Scientist: The target is the bacterial ribonuclease VapC7.

Target sequence: MIVLDTTVLVYAKGAEHPLRDPCRDLVAAIADERIAATTTAEVIQEFVHVRARRRDRSDAAALGRVTMPNCSRRYSPSIEATSKRGLTLFETTPGLEACDAVLAAVAASAGATALVSADPAFADLSDVVHVIPDAAGMVSLLGDR

Starting binder: SADFAIDSLRKALPGRDFDRLMRRLARARSDSDVDQVFADAIFETDSMRAKIVLMFAMLEPTYESVREYLRQ

Here is the predicted structure of the unmutated complex.
Amino acid sequence: MIVLDTTVLVYAKGAEHPLRDPCRDLVAAIADERIAATTTAEVIQEFVHVRARRRDRSDAAALGRVTMPNCSRRYSPSIEATSKRGLTLFETTPGLEACDAVLAAVAASAGATALVSADPAFADLSDVVHVIPDAAGMVSLLGDR
Amino acid sequence: SADFAIDSLRKALPGRDFDRLMRRLARARSDSDVDQVFADAIFETDSMRAKIVLMFAMLEPTYESVREYLRQ
Repeated sequence: MIVLDTTVLVYAKGAEHPLRDPCRDLVAAIADERIAATTTAEVIQEFVHVRARRRDRSDAAALGRVTMPNCSRRYSPSIEATSKRGLTLFETTPGLEACDAVLAAVAASAGATALVSADPAFADLSDVVHVIPDAAGMVSLLGDR
Repeated sequence: SADFAIDSLRKALPGRDFDRLMRRLARARSDSDVDQVFADAIFETDSMRAKIVLMFAMLEPTYESVREYLRQ
């Protein structure tokens, strides 16, 4: 089971880029049940909220008014131990944003085989195997084809 | 590319859920309606696999691209 963030989806959907085809392969593998993948409720809520703002922005009116949700407001007491690990990671890992630290803490606590993200901020974490979703990363996650 | 997203959804959603999604998209009258259909579907399913594929599919559909797909 892997944990991913939205960078995988964005590159898979986007224009030509070295990560596009590898990310599309991963989305296909998830859809085909060839790999089990998860993410956090915070990532999902933030993704949906930002998407709603982008539709307003394509109507030209809302570009300067997009407000990102505060990820810390969305966790429940039952994930408090994960949040404490996330806060520790946030405090000790320069360049890691709070929502990313929570994602990394979830990956570590769940025993995920990889945290898959194009964001290099995850590279130096000791508890988590960070995989860039490039061609080499797909070999690591899905095997040789 | 729209074909890849729809193929992925067909694989990731139970047939009932896929049919319901397509029916709701057929009734959409605006970009905002399309966005709401996908958002509702994301939160309604208990399947993380379905949520991830729905999020992928949500990224670029517009009212007009949905209408074009449904004509096929």

All structures and binding outcomes here come from computation, not from measurement.

The first step combines M48H and M58Y in the binder's fourth helix. What happens?

Colleague: Predicted affinity falls sharply. Binder M48 lies against target T38 and I44; histidine hydrogen-bonds to T38 but leaves I44. Tyrosine at 58 still meets target F47 and R51, without methionine's backbone hydrogen bond to R51. Either mutation could be responsible.

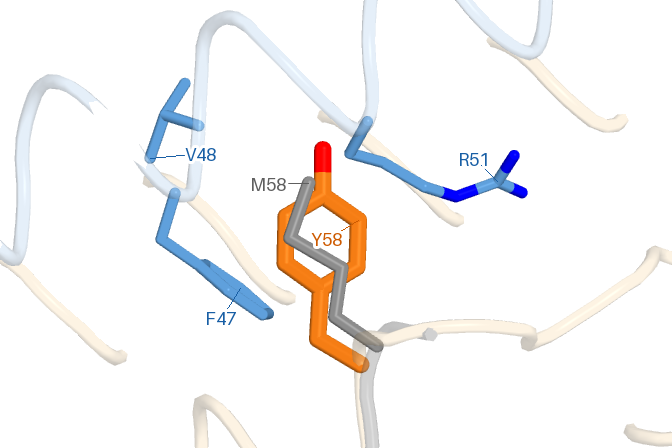
M58Y beside target F47, V48 and R51, with the old side chain gray, the new one orange and target residues blue. These views use one predicted model apiece and draw its polar contacts as dashes; the text counts only contacts that most of the models share.

Scientist: What about A12R in the first helix, with R49K in the fourth?

Colleague: That pair is predicted to be very damaging. Where alanine only grazed target A31, arginine rests on it and forms a salt bridge with D32. Lysine at 49 keeps the salt bridge to target E33 but loses arginine's hydrogen bonds to the backbone of I30 and A31. Binder F4 also loses its contacts, so the cause is hard to isolate.

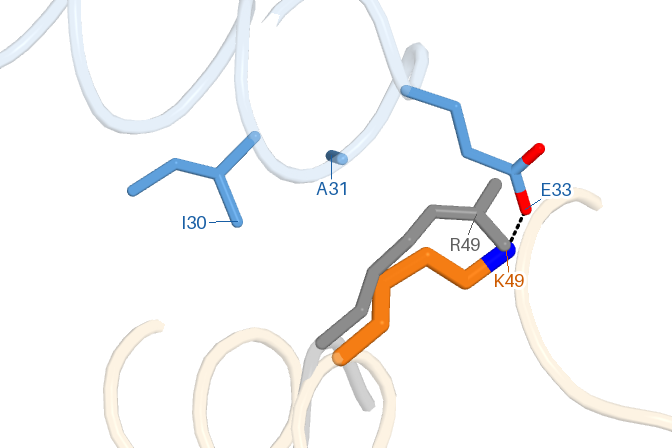
R49K with target I30, A31 and E33.

Scientist: And I52H, in the fourth helix?

Colleague: Predicted affinity falls steeply. Isoleucine nestles among target L4, I30, A37 and T38. Histidine keeps I30 and hydrogen-bonds to the backbone of A37, but the binder shifts and its F4 comes away. A polar ring probably fits this largely nonpolar pocket poorly.

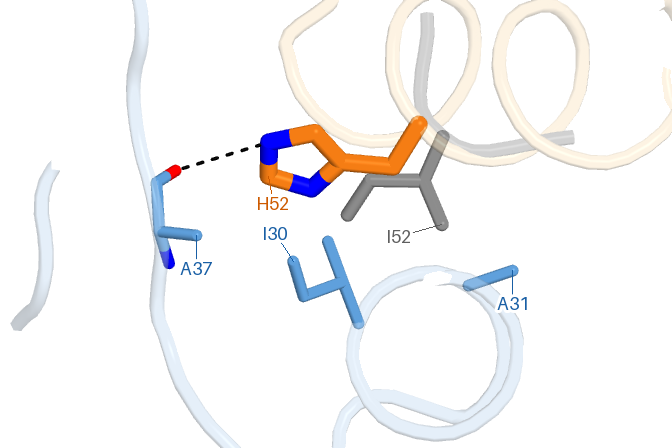
I52H near target I30, A31 and A37, with the old binder overlaid on the new pose.

Scientist: What does S8L do in the first helix?

Colleague: It is predicted to be advantageous, and joins the best design so far. Serine only brushes target V27 and A31, whereas leucine settles against V27, A28 and A31. Binder F4 and K11 give up their contacts with those residues, but leucine plausibly covers this hydrophobic patch better.

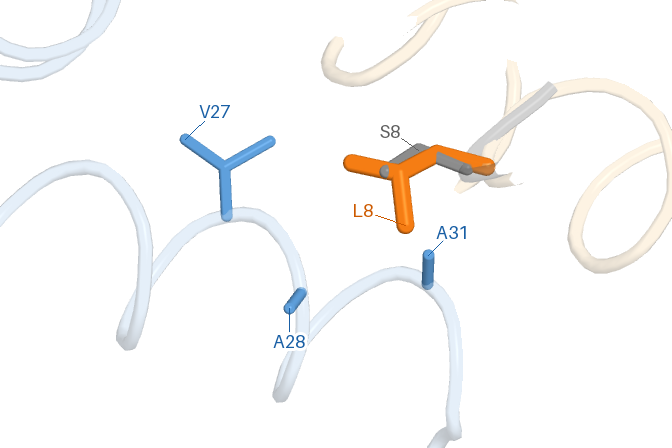
S8L with target V27, A28 and A31.

Scientist: With L8 in place, how do R49Y and M58V fare?

Colleague: They are predicted to be severely damaging. Before, binder R49 engages target I30, A31 and E33, and M58 touches F47 and R51. The variant cannot be placed reliably, so its contacts are unknown and neither mutation can be singled out.

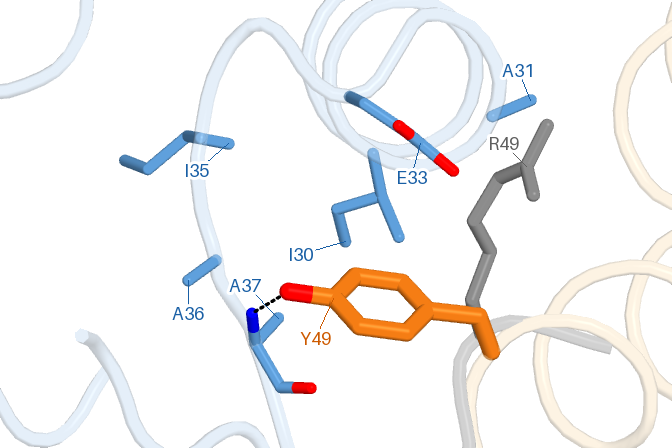
R49Y with target residues including I30, A31 and E33.

Scientist: Back in the first helix, what about F4E?

Colleague: Predicted affinity falls. Phenylalanine leans on target R24, and glutamate forms a salt bridge with it instead, while binder L8 loses target V27 and L59 loses V10. An exposed charge pair may not repay the lost nonpolar contact.

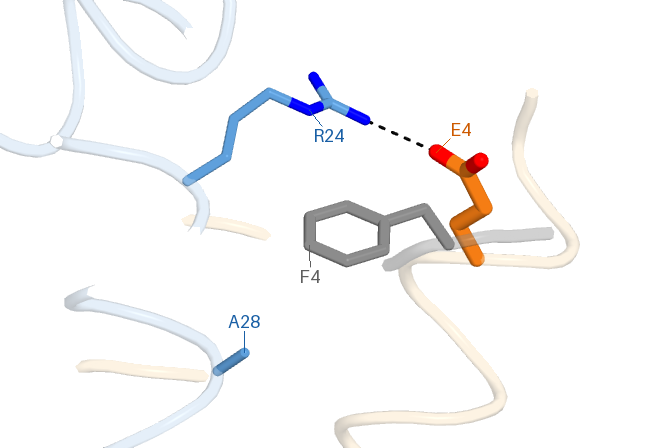
F4E beside target R24 and A28.

Scientist: Suppose the only mutation is R49I?

Colleague: That is predicted to be damaging. Isoleucine still touches target I30 and E33, but its side chain can supply neither the salt bridge nor the hydrogen bonds to the target's backbone. Binder I52 also loses target L4. This suggests that arginine's polar head matters here.

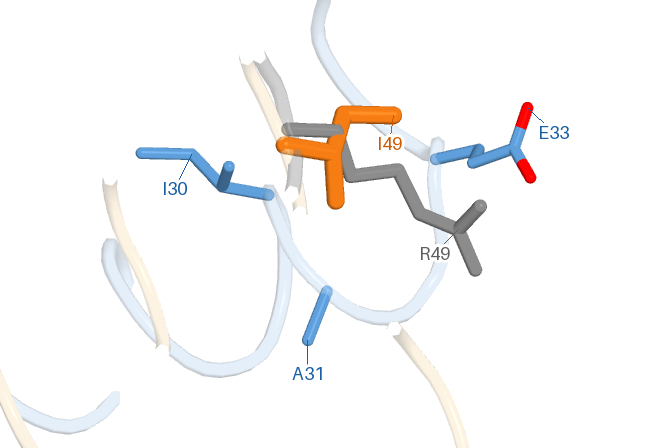
R49I with target I30, A31 and E33.

Scientist: Next, F4L together with F56E in the fourth helix?

Colleague: There is a large fall in predicted affinity. Leucine at 4 loses target R24 and finds no lasting partner. Binder F56 sits among target L9, A12, K13 and V27; glutamate loses A12 and forms a salt bridge with K13. A charge beside those nonpolar residues may be costly, though both mutations could contribute.

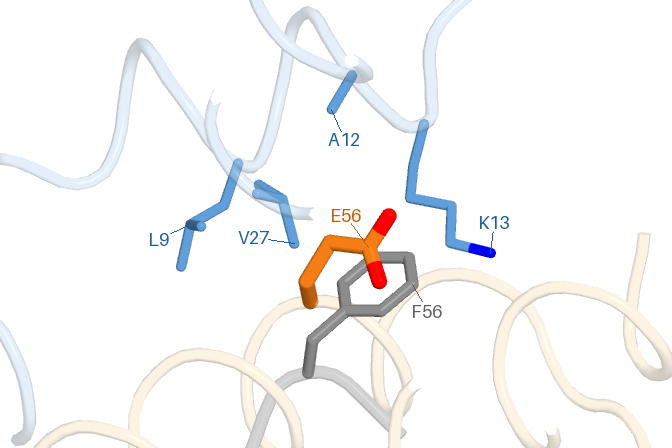
F56E among target L9, A12, K13 and V27.

Scientist: And F4L paired with E60K, at the end of the fourth helix?

Colleague: This is predicted to be tolerated, with little change, and is not carried forward. Leucine now touches target R24 as phenylalanine does. Position 60 moves from target K13 to S58, while binder A57 and L59 gain backbone hydrogen bonds to K13. That hints that F56E was the larger problem in the previous step.

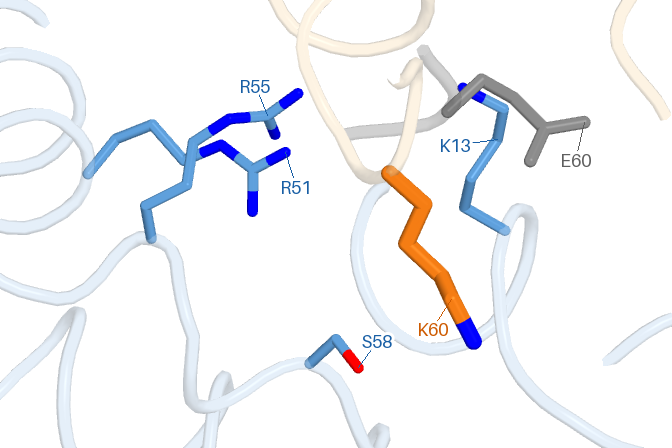
E60K with target K13, R51, R55 and S58.

Scientist: How does F56W compare with the best design so far?

Colleague: Its predicted affinity falls. Tryptophan meets the same target residues as phenylalanine: L9, A12, K13 and V27. The contacts don't explain the loss, though the larger ring may fit less comfortably.

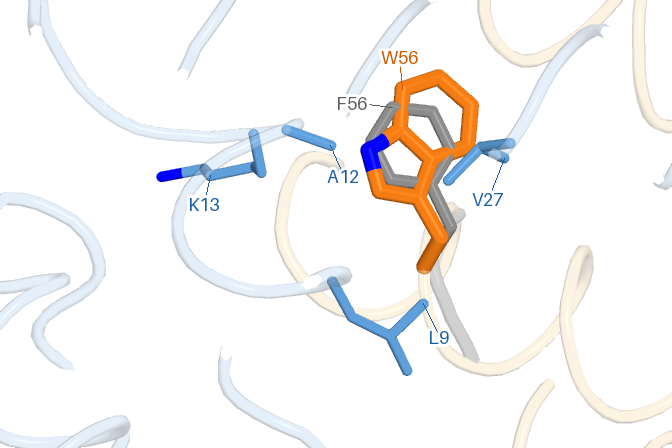
F56W among target L9, A12, K13 and V27.

Scientist: What about its neighbor, with M55I?

Colleague: The mutation is predicted to be damaging. Both side chains reach target L9, I44 and F47, but binder I42, M58 and L59 lose touch with target V48, F47 and V10, respectively. Isoleucine's stiffer, branched shape may disturb the surrounding fit.

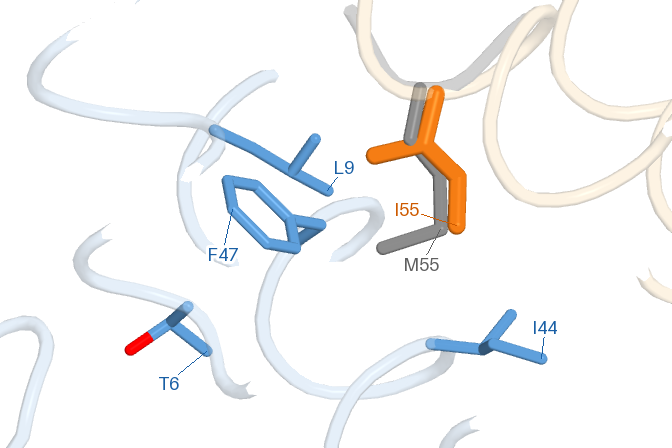
M55I with target T6, L9, I44 and F47.

Scientist: And R49F with E60Q?

Colleague: Predicted affinity falls a long way. The mutations replace the arginine that bonds to target I30, A31 and E33 and the glutamate beside K13, and no trustworthy binding arrangement emerges. Losing arginine is a plausible cause, given R49I, but E60Q may contribute.

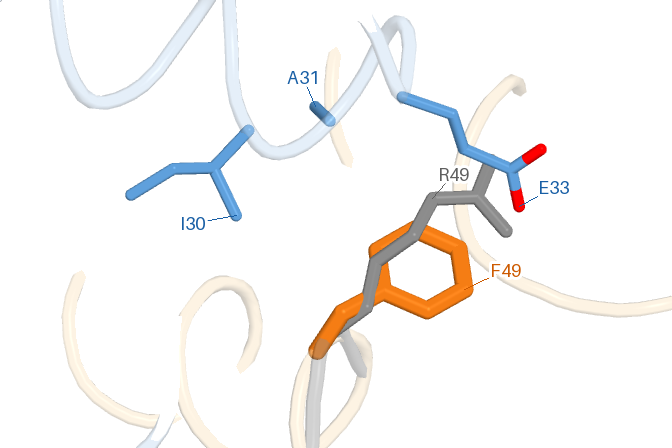
R49F with target I30, A31 and E33.

Scientist: What happens with F56Y?

Colleague: It is predicted to be tolerated, leaving the best design so far in place. Tyrosine keeps target A12, K13 and V27, though not L9. A ring of about phenylalanine's size seems to suffice.

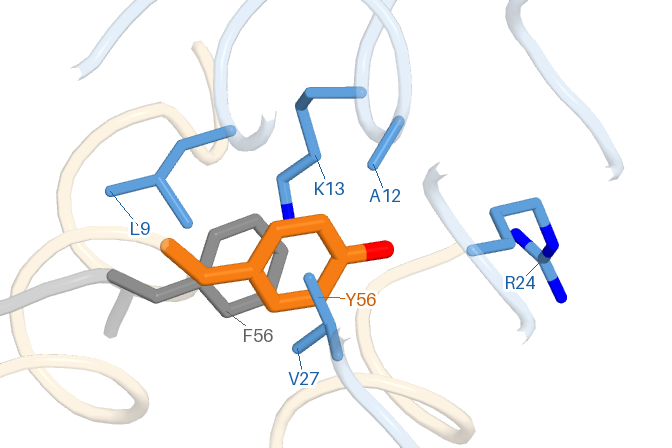
F56Y with target L9, A12, K13, R24 and V27.

Scientist: In the third helix, what does S32T do?

Colleague: Predicted affinity is essentially unchanged, and serine stays. It only skims target R55, and threonine makes no consistent contact, so this position probably contributes little.

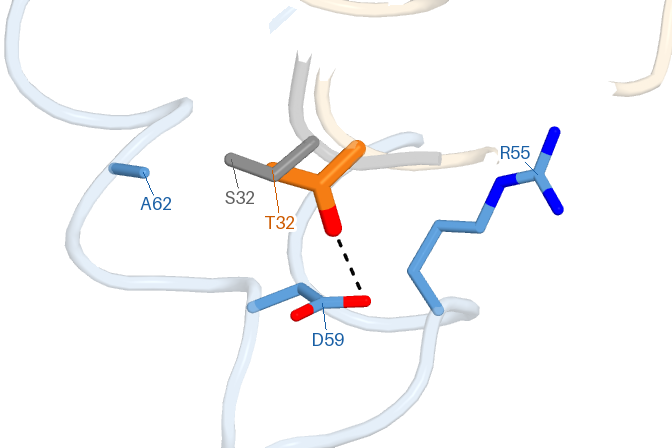
S32T near target R55, D59 and A62.

Scientist: How about F56L with E60I?

Colleague: Together they are predicted to be highly damaging. Leucine retains target L9, A12 and K13 but misses V27. Isoleucine at 60 only brushes target K13 and R51, where glutamate rested against K13. Binder I42 also loses target V48. The missing ring may matter, but this step doesn't separate the mutations.

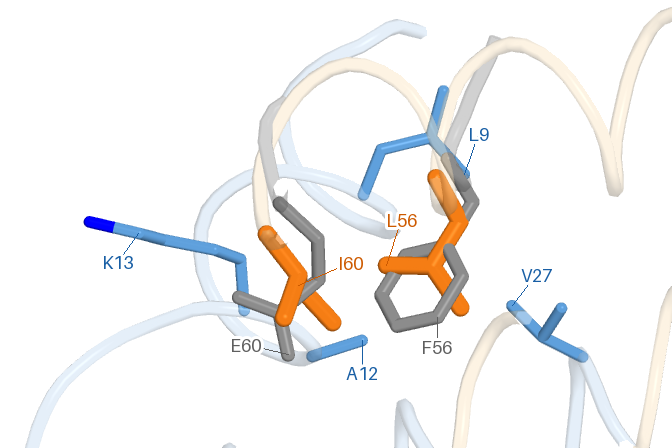
F56L and E60I, with target L9, A12, K13 and V27.

Scientist: What is the result of I52K?

Colleague: Predicted affinity falls drastically, and the binder's position becomes too uncertain to read contacts from. Lysine would put a charge where isoleucine sits among target L4, I30, A37 and T38. As with histidine, the pocket seems to resist a polar occupant.

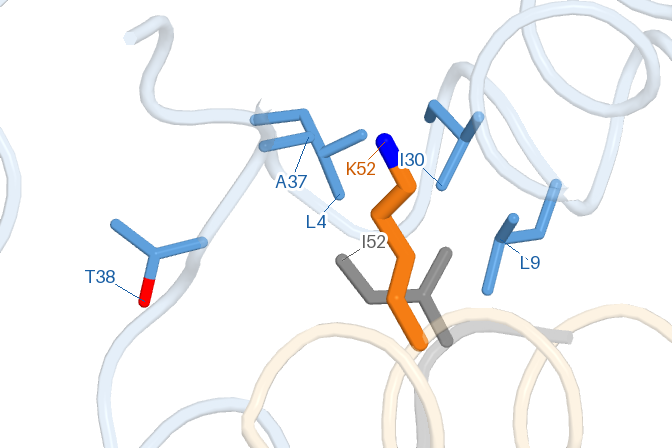
I52K overlaid on the earlier design's pose, with target L4, L9, I30, A37 and T38.

Scientist: And F43Y in the third helix, with P61L in the loop after the fourth?

Colleague: Predicted affinity rises, and both mutations are kept. Phenylalanine touches target I44, Q45 and V48, while tyrosine retains only V48. Proline has no stable contact in the best design so far, but leucine's backbone hydrogen-bonds to target R55, and binder E60 gains a salt bridge with target R24. Removing proline may let the loop settle better, although neither mutation can be credited alone.

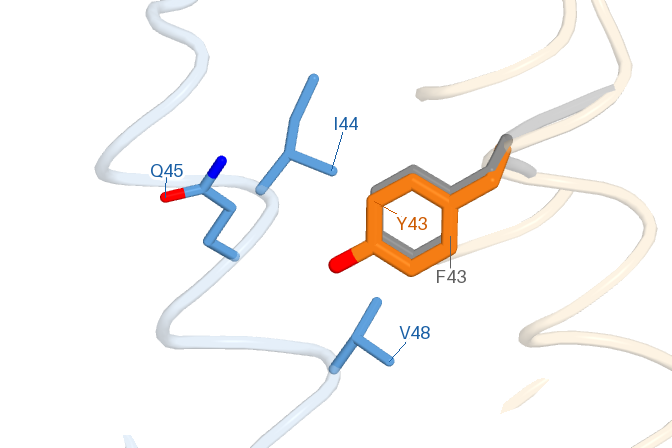
F43Y with target I44, Q45 and V48.

Scientist: Which design is best overall?

Colleague: The one carrying S8L, F43Y and P61L. Its predicted affinity is far above the starting binder's, and its interface is modelled with confidence.

Final binder: SADFAIDLLRKALPGRDFDRLMRRLARARSDSDVDQVFADAIYETDSMRAKIVLMFAMLELTYESVREYLRQ

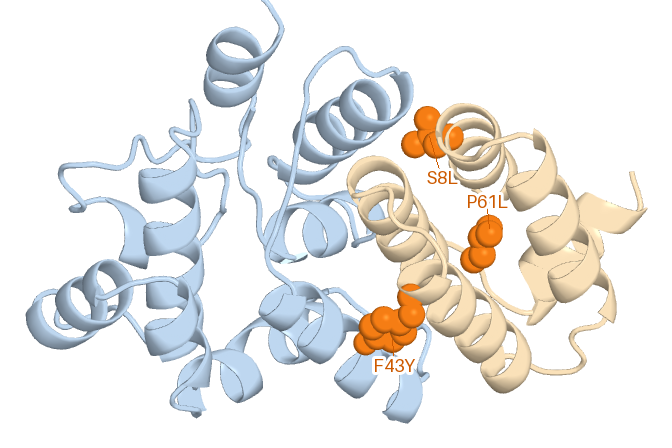
The final complex, with the target pale blue, the binder pale orange and side chains that differ from the start as orange spheres.

Scientist: So what does this target want from a binder?

Colleague: The predictions favor a closely fitted hydrophobic face on the binder's fourth helix. That means isoleucine at 52 for the pocket around target L4 and I30, methionine at 55 against L9, I44 and F47, and phenylalanine or tyrosine at 56 by A12, K13 and V27. Binder M48, M58 and L59 extend this face, though none was varied alone. In the first helix, leucine at 8 suits target V27, A28 and A31, and position 4 appears to prefer a nonpolar side chain against R24.

Around that core, they favor arginine at 49, which reaches both target E33 and the backbone of I30 and A31. The final model also pairs binder K11 with target D32, binder D31 and D35 with target R55, and binder E60 with target R24. Y43 and L61 are favored as a pair.

The predictions argue against polar or charged residues at 52, isoleucine at 55, tryptophan at 56, glutamate at 4, and replacing R49. They also discourage giving up a good nonpolar fit for a new salt bridge or hydrogen bond, since several variants gain such a bond while their predicted affinity falls.